# A nanobody and its variants against a Nitrobacteraceae histidine kinase

The starting design is a nanobody that sits against a largely helical face of a histidine kinase from Nitrobacteraceae. The target sequence may cover just one domain.

Target: MTPDHSCIPAVVLIVEDEMMLRMSAVDMVEDAGYTPLEAQDAAEAVAILESRSDVALICTDIQMPGQMDGVGLAHAVHARWPVIKIIVVSGQLKLQDLDLPPRSRFLGKPLNAGEVIAEMRDMIGHA

Starting nanobody: ELQLVESGGGLVQAGGSLTVSCAASGFTFSDSIMGWSRQAPGKERELVAGINSKGRTRYADTVKGRFTISRDNAKNTLYLQMNSLKPEDTAMYYCARLNGGSVGSSVDEAYWGQGTQVTVSG

Predicted starting complex, target first:
Amino acid sequence: MTPDHSCIPAVVLIVEDEMMLRMSAVDMVEDAGYTPLEAQDAAEAVAILESRSDVALICTDIQMPGQMDGVGLAHAVHARWPVIKIIVVSGQLKLQDLDLPPRSRFLGKPLNAGEVIAEMRDMIGHA
Amino acid sequence: ELQLVESGGGLVQAGGSLTVSCAASGFTFSDSIMGWSRQAPGKERELVAGINSKGRTRYADTVKGRFTISRDNAKNTLYLQMNSLKPEDTAMYYCARLNGGSVGSSVDEAYWGQGTQVTVSG
Repeated sequence: MTPDHSCIPAVVLIVEDEMMLRMSAVDMVEDAGYTPLEAQDAAEAVAILESRSDVALICTDIQMPGQMDGVGLAHAVHARWPVIKIIVVSGQLKLQDLDLPPRSRFLGKPLNAGEVIAEMRDMIGHA
Repeated sequence: ELQLVESGGGLVQAGGSLTVSCAASGFTFSDSIMGWSRQAPGKERELVAGINSKGRTRYADTVKGRFTISRDNAKNTLYLQMNSLKPEDTAMYYCARLNGGSVGSSVDEAYWGQGTQVTVSG
């Protein structure tokens, strides 16, 4: 068996302003076998996406500080990087009340780590 | 049954060092994401350090380079080593456990201990 050094784990961008919650999401991404990146708000997330070409999925909380919330971020990503898969997470909003881009997925809080990992794998494929 | 008991707080001179600890029971400590928060009088609670089950650490900018979080899974104990202490580090320090079955929950759903007071003079 030859290890394939060109086979790099898919990159997942986590957008979450609270440190403990962000670390929890990073732990899930690592457990799924992906490479995590972190942003604390939409502006930081956009800056990361502008500087990279290898992000496969963005997972963003809806309610975040700053000029743009997670729904706004989802629309910006869909418009500018349409290949990137989008998961939106919220504890306070029902899915049918949100105007999300096509093919976005919504996960309600509280999240089960196994559920989140399964969703990421279904969207990106195995790590 | 779940308990987080902080200890090791006290009065320390500015520029000094102090280690606070948290004894945990009632859950599988080694599988948990743990952290330290602090609250000074009249201020909002601030999460200053976190450590995940794999030992990856994160720090607030206000303490980065001065504070070190660590865990001893054999003793079910979380530590915060605080160096180069400043008067603005004066606060009640709380051990926190992220709710183990729920990821993405708010900080209000994390389990918190009763705290240990750290007072930095000078």

Nothing here was measured; a model predicts every structure and every effect on binding. Numbering is sequential along each chain and follows no antibody scheme.

Binder I33 in CDR1 lies across target M20, M23 and S24, and framework L47 and CDR3 L98 also lean on that M20. CDR2 supplies salt bridges, from K54, R56 and R58 to target D31, E30 and E38 respectively. In CDR3, V103 rests against target S24, M28 and L111, while the backbone at V103 and G104 hydrogen-bonds to target L111 and K109.

## Step 1: S106G

S106G, in CDR3, is computed to be neutral. The serine only grazes target L21 and the glycine makes no lasting contact, so there seems little to lose. The start remains the running best.

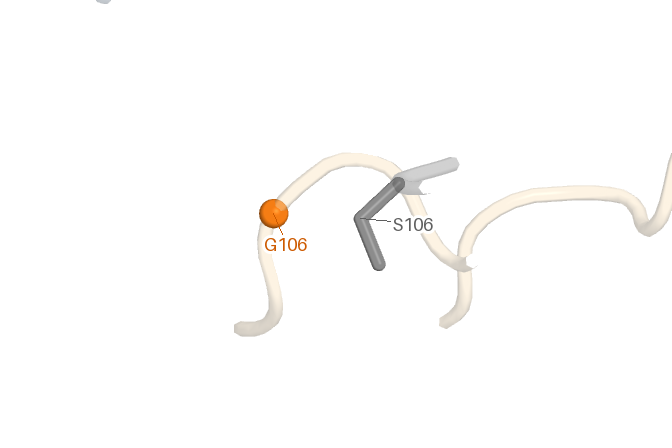
S106G, with the old side chain gray and the new residue orange; target residues, blue in the close-ups, are here too distant to be drawn. These views use one predicted model apiece and draw its polar contacts as dashes; the discussion ignores those that don't recur across predictions.

## Step 2: I33H+S102W

I33H+S102W leaves the score about level and is not kept. H33 only brushes the target helix that isoleucine lay against. W102 settles on target M28, where serine merely skimmed target P110 and L111, and binder V103 and V107 gain contacts with target V89 and M20. Losses and gains may cancel.

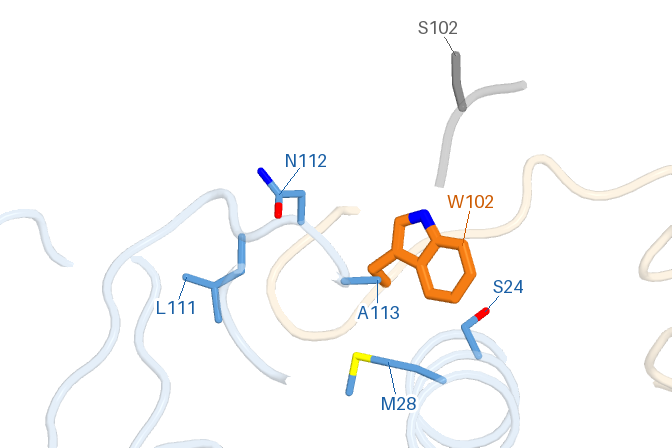
S102W near target S24, M28, L111, N112 and A113.

## Step 3: R58L

R58L is computed to be strongly unfavorable and is dropped. This CDR2 arginine lays its aliphatic stem on target M19 and M23 and pairs its charge with target E38. With leucine, the nanobody cannot be placed reliably. Leucine offers the nonpolar surface without the charge, which suggests the salt bridge matters.

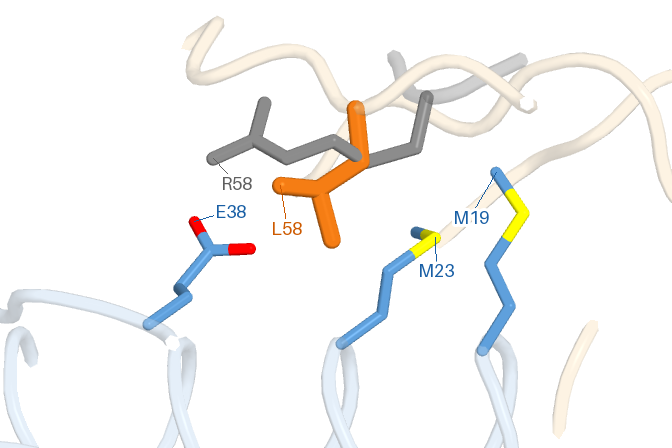
R58L beside target M19, M23 and E38.

## Step 4: E109L

By the score, E109L is far superior to the start. The CDR3 glutamate has no stable partner on the target, whereas leucine reaches target M20. A nonpolar side chain probably helps bury that methionine without the cost of drawing a carboxylate out of water. This variant becomes the running best.

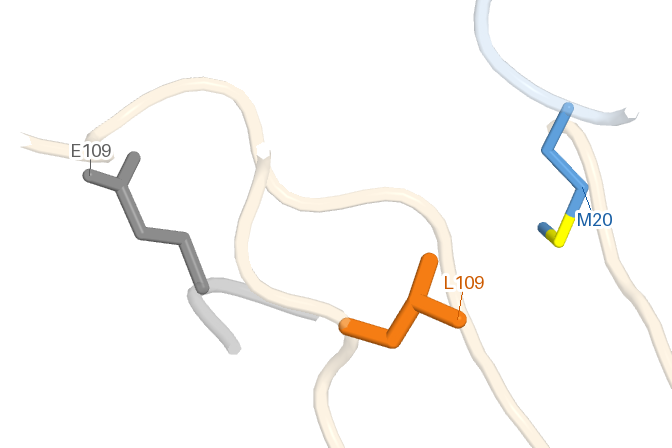
E109L next to target M20.

## Step 5: G50M

G50M is far inferior by the score, so the running best stands. This CDR2 glycine lies just within reach of target M19 and M23, and the mutant has no trustworthy pose. A long side chain likely takes up space those methionines need.

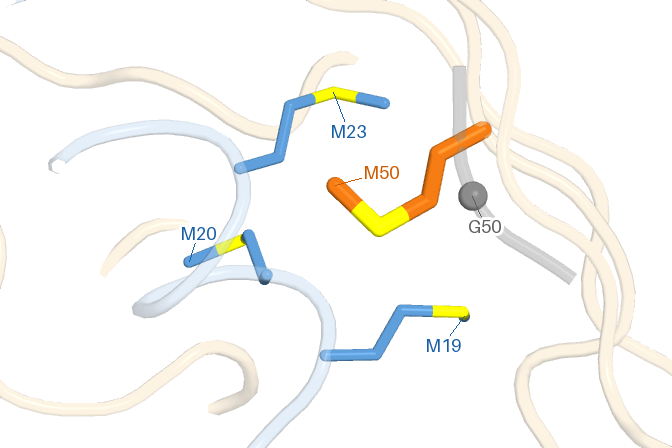
G50M with target M19, M20 and M23.

## Step 6: G104F+V107R

The CDR3 pair G104F+V107R is computed to be favorable and is carried forward. In the E109L background, G104 has no persistent target contact. Now the pose shifts, and F104 nestles among target I14, E16, A25, C59 and V89, its backbone hydrogen-bonding to target K109. V107 lightly touched target E18 and L21, while R107 finds no regular partner. An aromatic ring filling a mostly nonpolar pocket is the likely explanation, although neither mutation is tested alone.

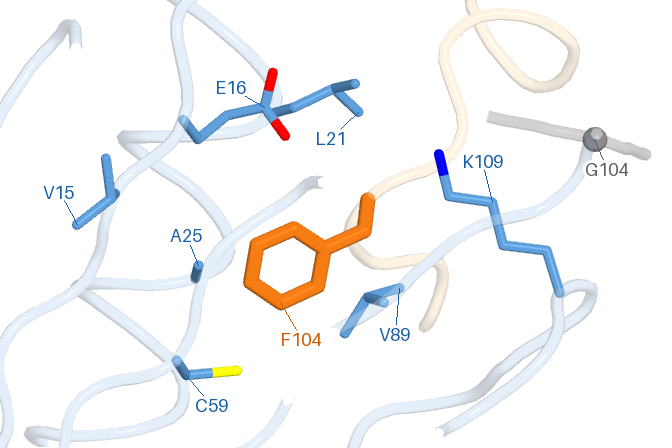
G104F among target V15, E16, L21, A25, C59, V89 and K109.

## Step 7: N52I

N52I is computed to be highly unfavorable and is discarded. The CDR2 asparagine hydrogen-bonds to target D27. Isoleucine touches both that aspartate and target M23 but cannot donate the bond, plausibly leaving the carboxylate covered and unsatisfied. The backbone bond from binder F104 to target K109 also disappears.

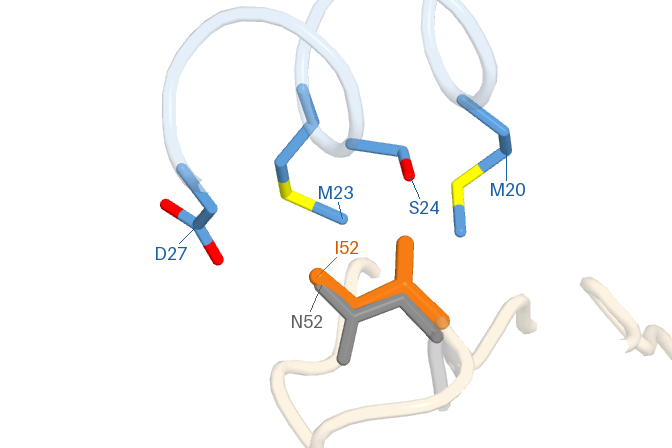
N52I facing target M20, M23, S24 and D27.

## Step 8: M34W+A96F+L98I

Against the running best, M34W+A96F+L98I is much inferior by the score and is set aside. W34 in CDR1 stays marginal to target M20, as the methionine was. In CDR3, F96 presses on M20 more than alanine did, and I98 keeps leucine's contact with it. Binder F104 loses its bond to target K109. These contacts hardly explain so large a drop; the bulkier residues may disturb the nanobody's own packing.

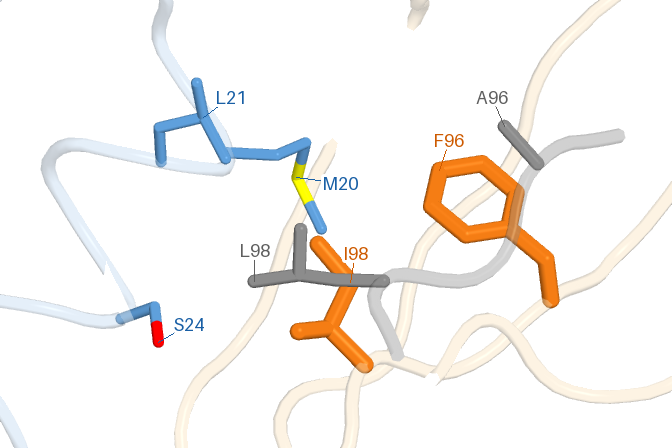
L98I and A96F near target M20, L21 and S24.

## Step 9: I33T+G50D+R56K

I33T+G50D+R56K is computed to be very unfavorable and goes no further. No reliable pose emerges, so only the old contacts can guide us. Threonine reduces the nonpolar surface that I33 offered the target helix, aspartate puts a charge near target M19 and M23, and lysine alters the partner of target E30. Any of these could contribute, though trouble at position 50 would agree with G50M.

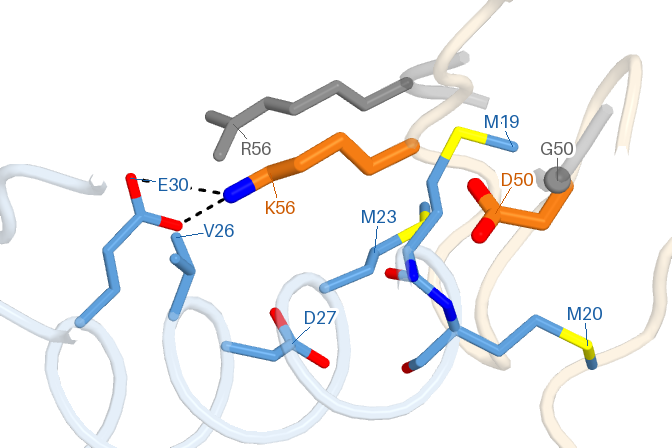
R56K and G50D along target M19, M20, M23, V26, D27 and E30.

## Step 10: N52R+F104R+S106L

With N52R+F104R+S106L, the design is far inferior by the score, and the running best is unchanged. The variant's placement is uncertain. It gives up the asparagine bonded to target D27 and replaces the pocket-filling ring with a charge that should be costly to bury. S106 had only a glancing contact with target L21, making it the least obvious suspect.

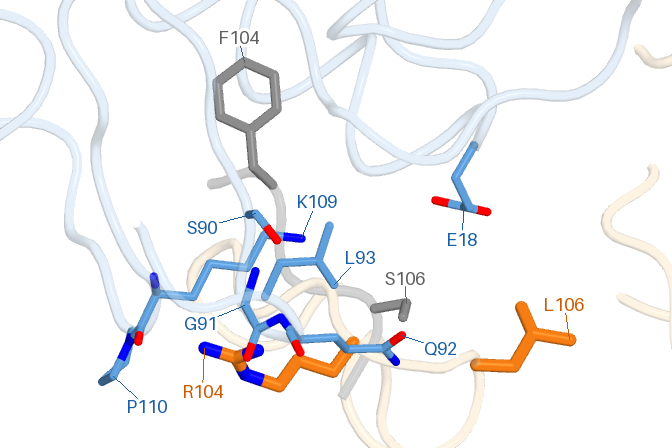
F104R and S106L laid onto the earlier pose, near target E18, S90, G91, Q92, L93, K109 and P110.

## Step 11: M34S+R58L+Y59E

M34S+R58L+Y59E is computed to be unfavorable and is not adopted. Binder positions 34 and 59 remain at the fringes of target M20 and M19 respectively. L58 still lies on target M19 and M23, but the bridge to target E38 is gone. Elsewhere, binder K54 gains a salt bridge to target E30, and V103 a backbone bond to target L111. These might soften the loss relative to R58L alone, though the background also differs.

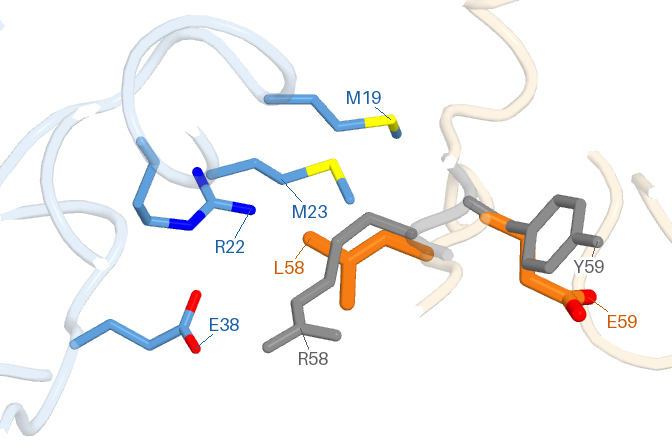
R58L and Y59E with target M19, R22, M23 and E38.

## Step 12: I51L+R58H

The score puts I51L+R58H far below the running best, which stays. Either residue at binder position 51 just skims target M23. H58 keeps both methionine contacts, yet this shorter, mostly neutral side chain does not bridge to target E38. Binder L47 and V103 gain some packing, while F104 loses its bond to target K109. Every replacement of R58 so far fares poorly, consistent with a need for its charge and reach.

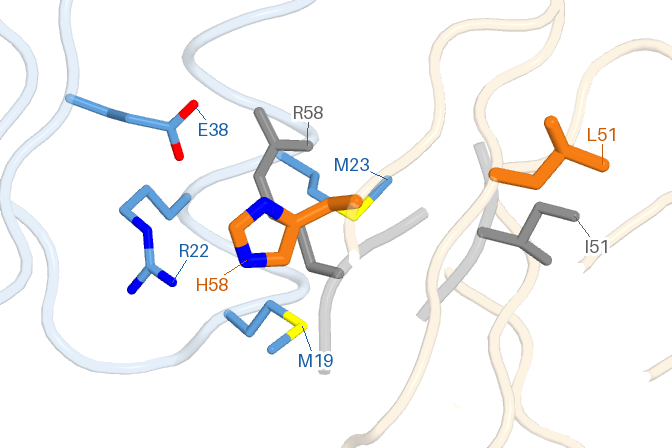
R58H and I51L beside target M19, R22, M23 and E38.

## Step 13: T57W+L98Q

T57W+L98Q is inferior by the score and is left behind. Tryptophan at CDR2 position 57 hardly engages target M23, just like threonine. Q98 keeps leucine's contact with target M20 and adds target L21, but an amide is probably a poor match for these nonpolar neighbors. A cost from the tryptophan cannot be excluded.

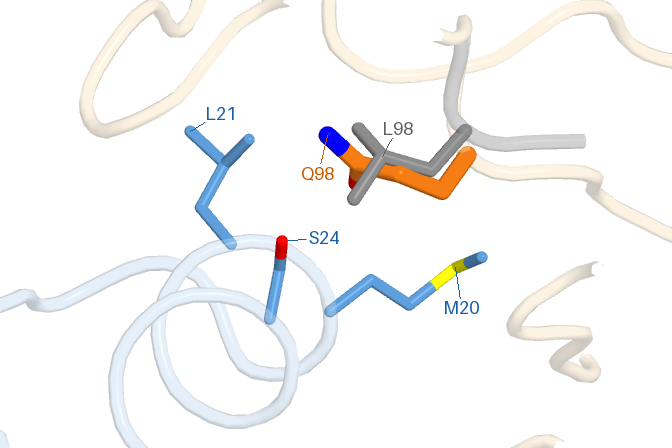
L98Q against target M20, L21 and S24.

## Step 14: G100E+S102A+L109F

G100E+S102A+L109F, all in CDR3, is computed to be favorable and becomes the running best. Position 100 still has no settled contact, and A102 keeps serine's backbone hydrogen bond to target S24. Where leucine met only target M20, F109 spreads across target E18, M20 and L21. Binder F104 adds contact with target D61 and loses its bond to target K109, so that bond appears dispensable. The broader ring at 109 is a plausible source of the gain, but its effect is not isolated.

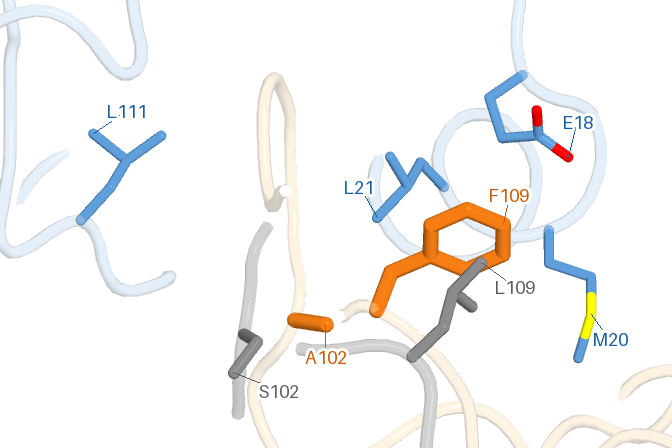
L109F and S102A with target E18, M20, L21 and L111.

## Step 15: V103T

V103T is roughly equivalent by the score and is not retained. Valine sits against target S24, L111 and N112, whereas the similarly shaped, more polar threonine only grazes target L21, L111 and A113. Binder S106 gains packing on target L21, and F104 loses target D61. The loop seems able to absorb the change.

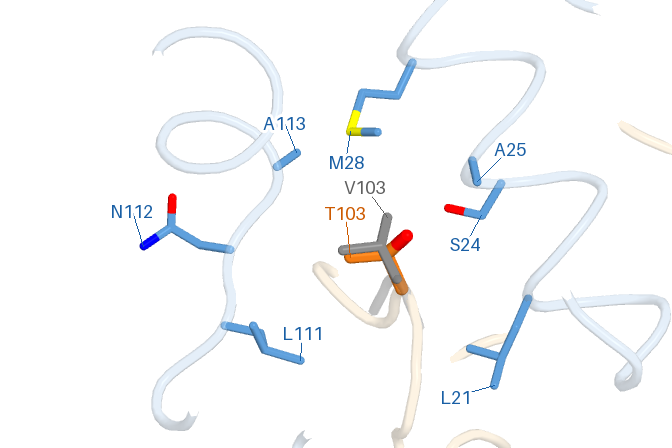
V103T amid target L21, S24, A25, M28, L111, N112 and A113.

## The design carrying G100E+S102A+G104F+V107R+E109F

The best of the series combines the mutations kept at steps 4, 6 and 14. It is far superior to the start by the score, and its interface is predicted with confidence.

Final nanobody: ELQLVESGGGLVQAGGSLTVSCAASGFTFSDSIMGWSRQAPGKERELVAGINSKGRTRYADTVKGRFTISRDNAKNTLYLQMNSLKPEDTAMYYCARLNEGAVFSSRDFAYWGQGTQVTVSG

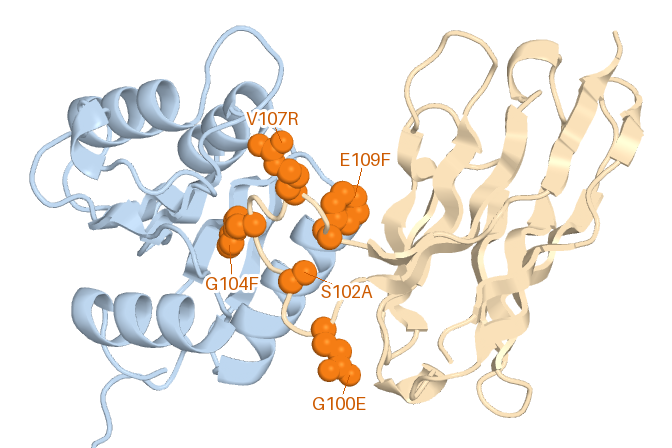
The final complex, with the target pale blue, the binder pale orange and side chains that differ from the start as orange spheres.

## What this target wants

The predictions favor nonpolar cover over target M19, M20, L21 and M23, supplied by binder I33, L47, A96 and L98, with leucine or phenylalanine at 109. They also favor designs with phenylalanine at binder 104, in the pocket lined by target I14, A25, C59 and V89. Nearby, the binder's A102 backbone and S105 hydrogen-bond to target S24 and D61.

The acidic side of the site calls for polar partners in CDR2: N52 for target D27, K54 for target D31, R56 for target D27 and E30, and R58 for target E38. Single mutations support asparagine at 52, arginine at 58, glycine at 50 and a hydrophobe at 109; the other preferences rest on contacts or grouped mutations.

By these predictions, a binder should avoid bulk at 50, loss of the hydrogen bond at 52 and loss of the charge at 58, and probably also polar or charged side chains at 98 and 104.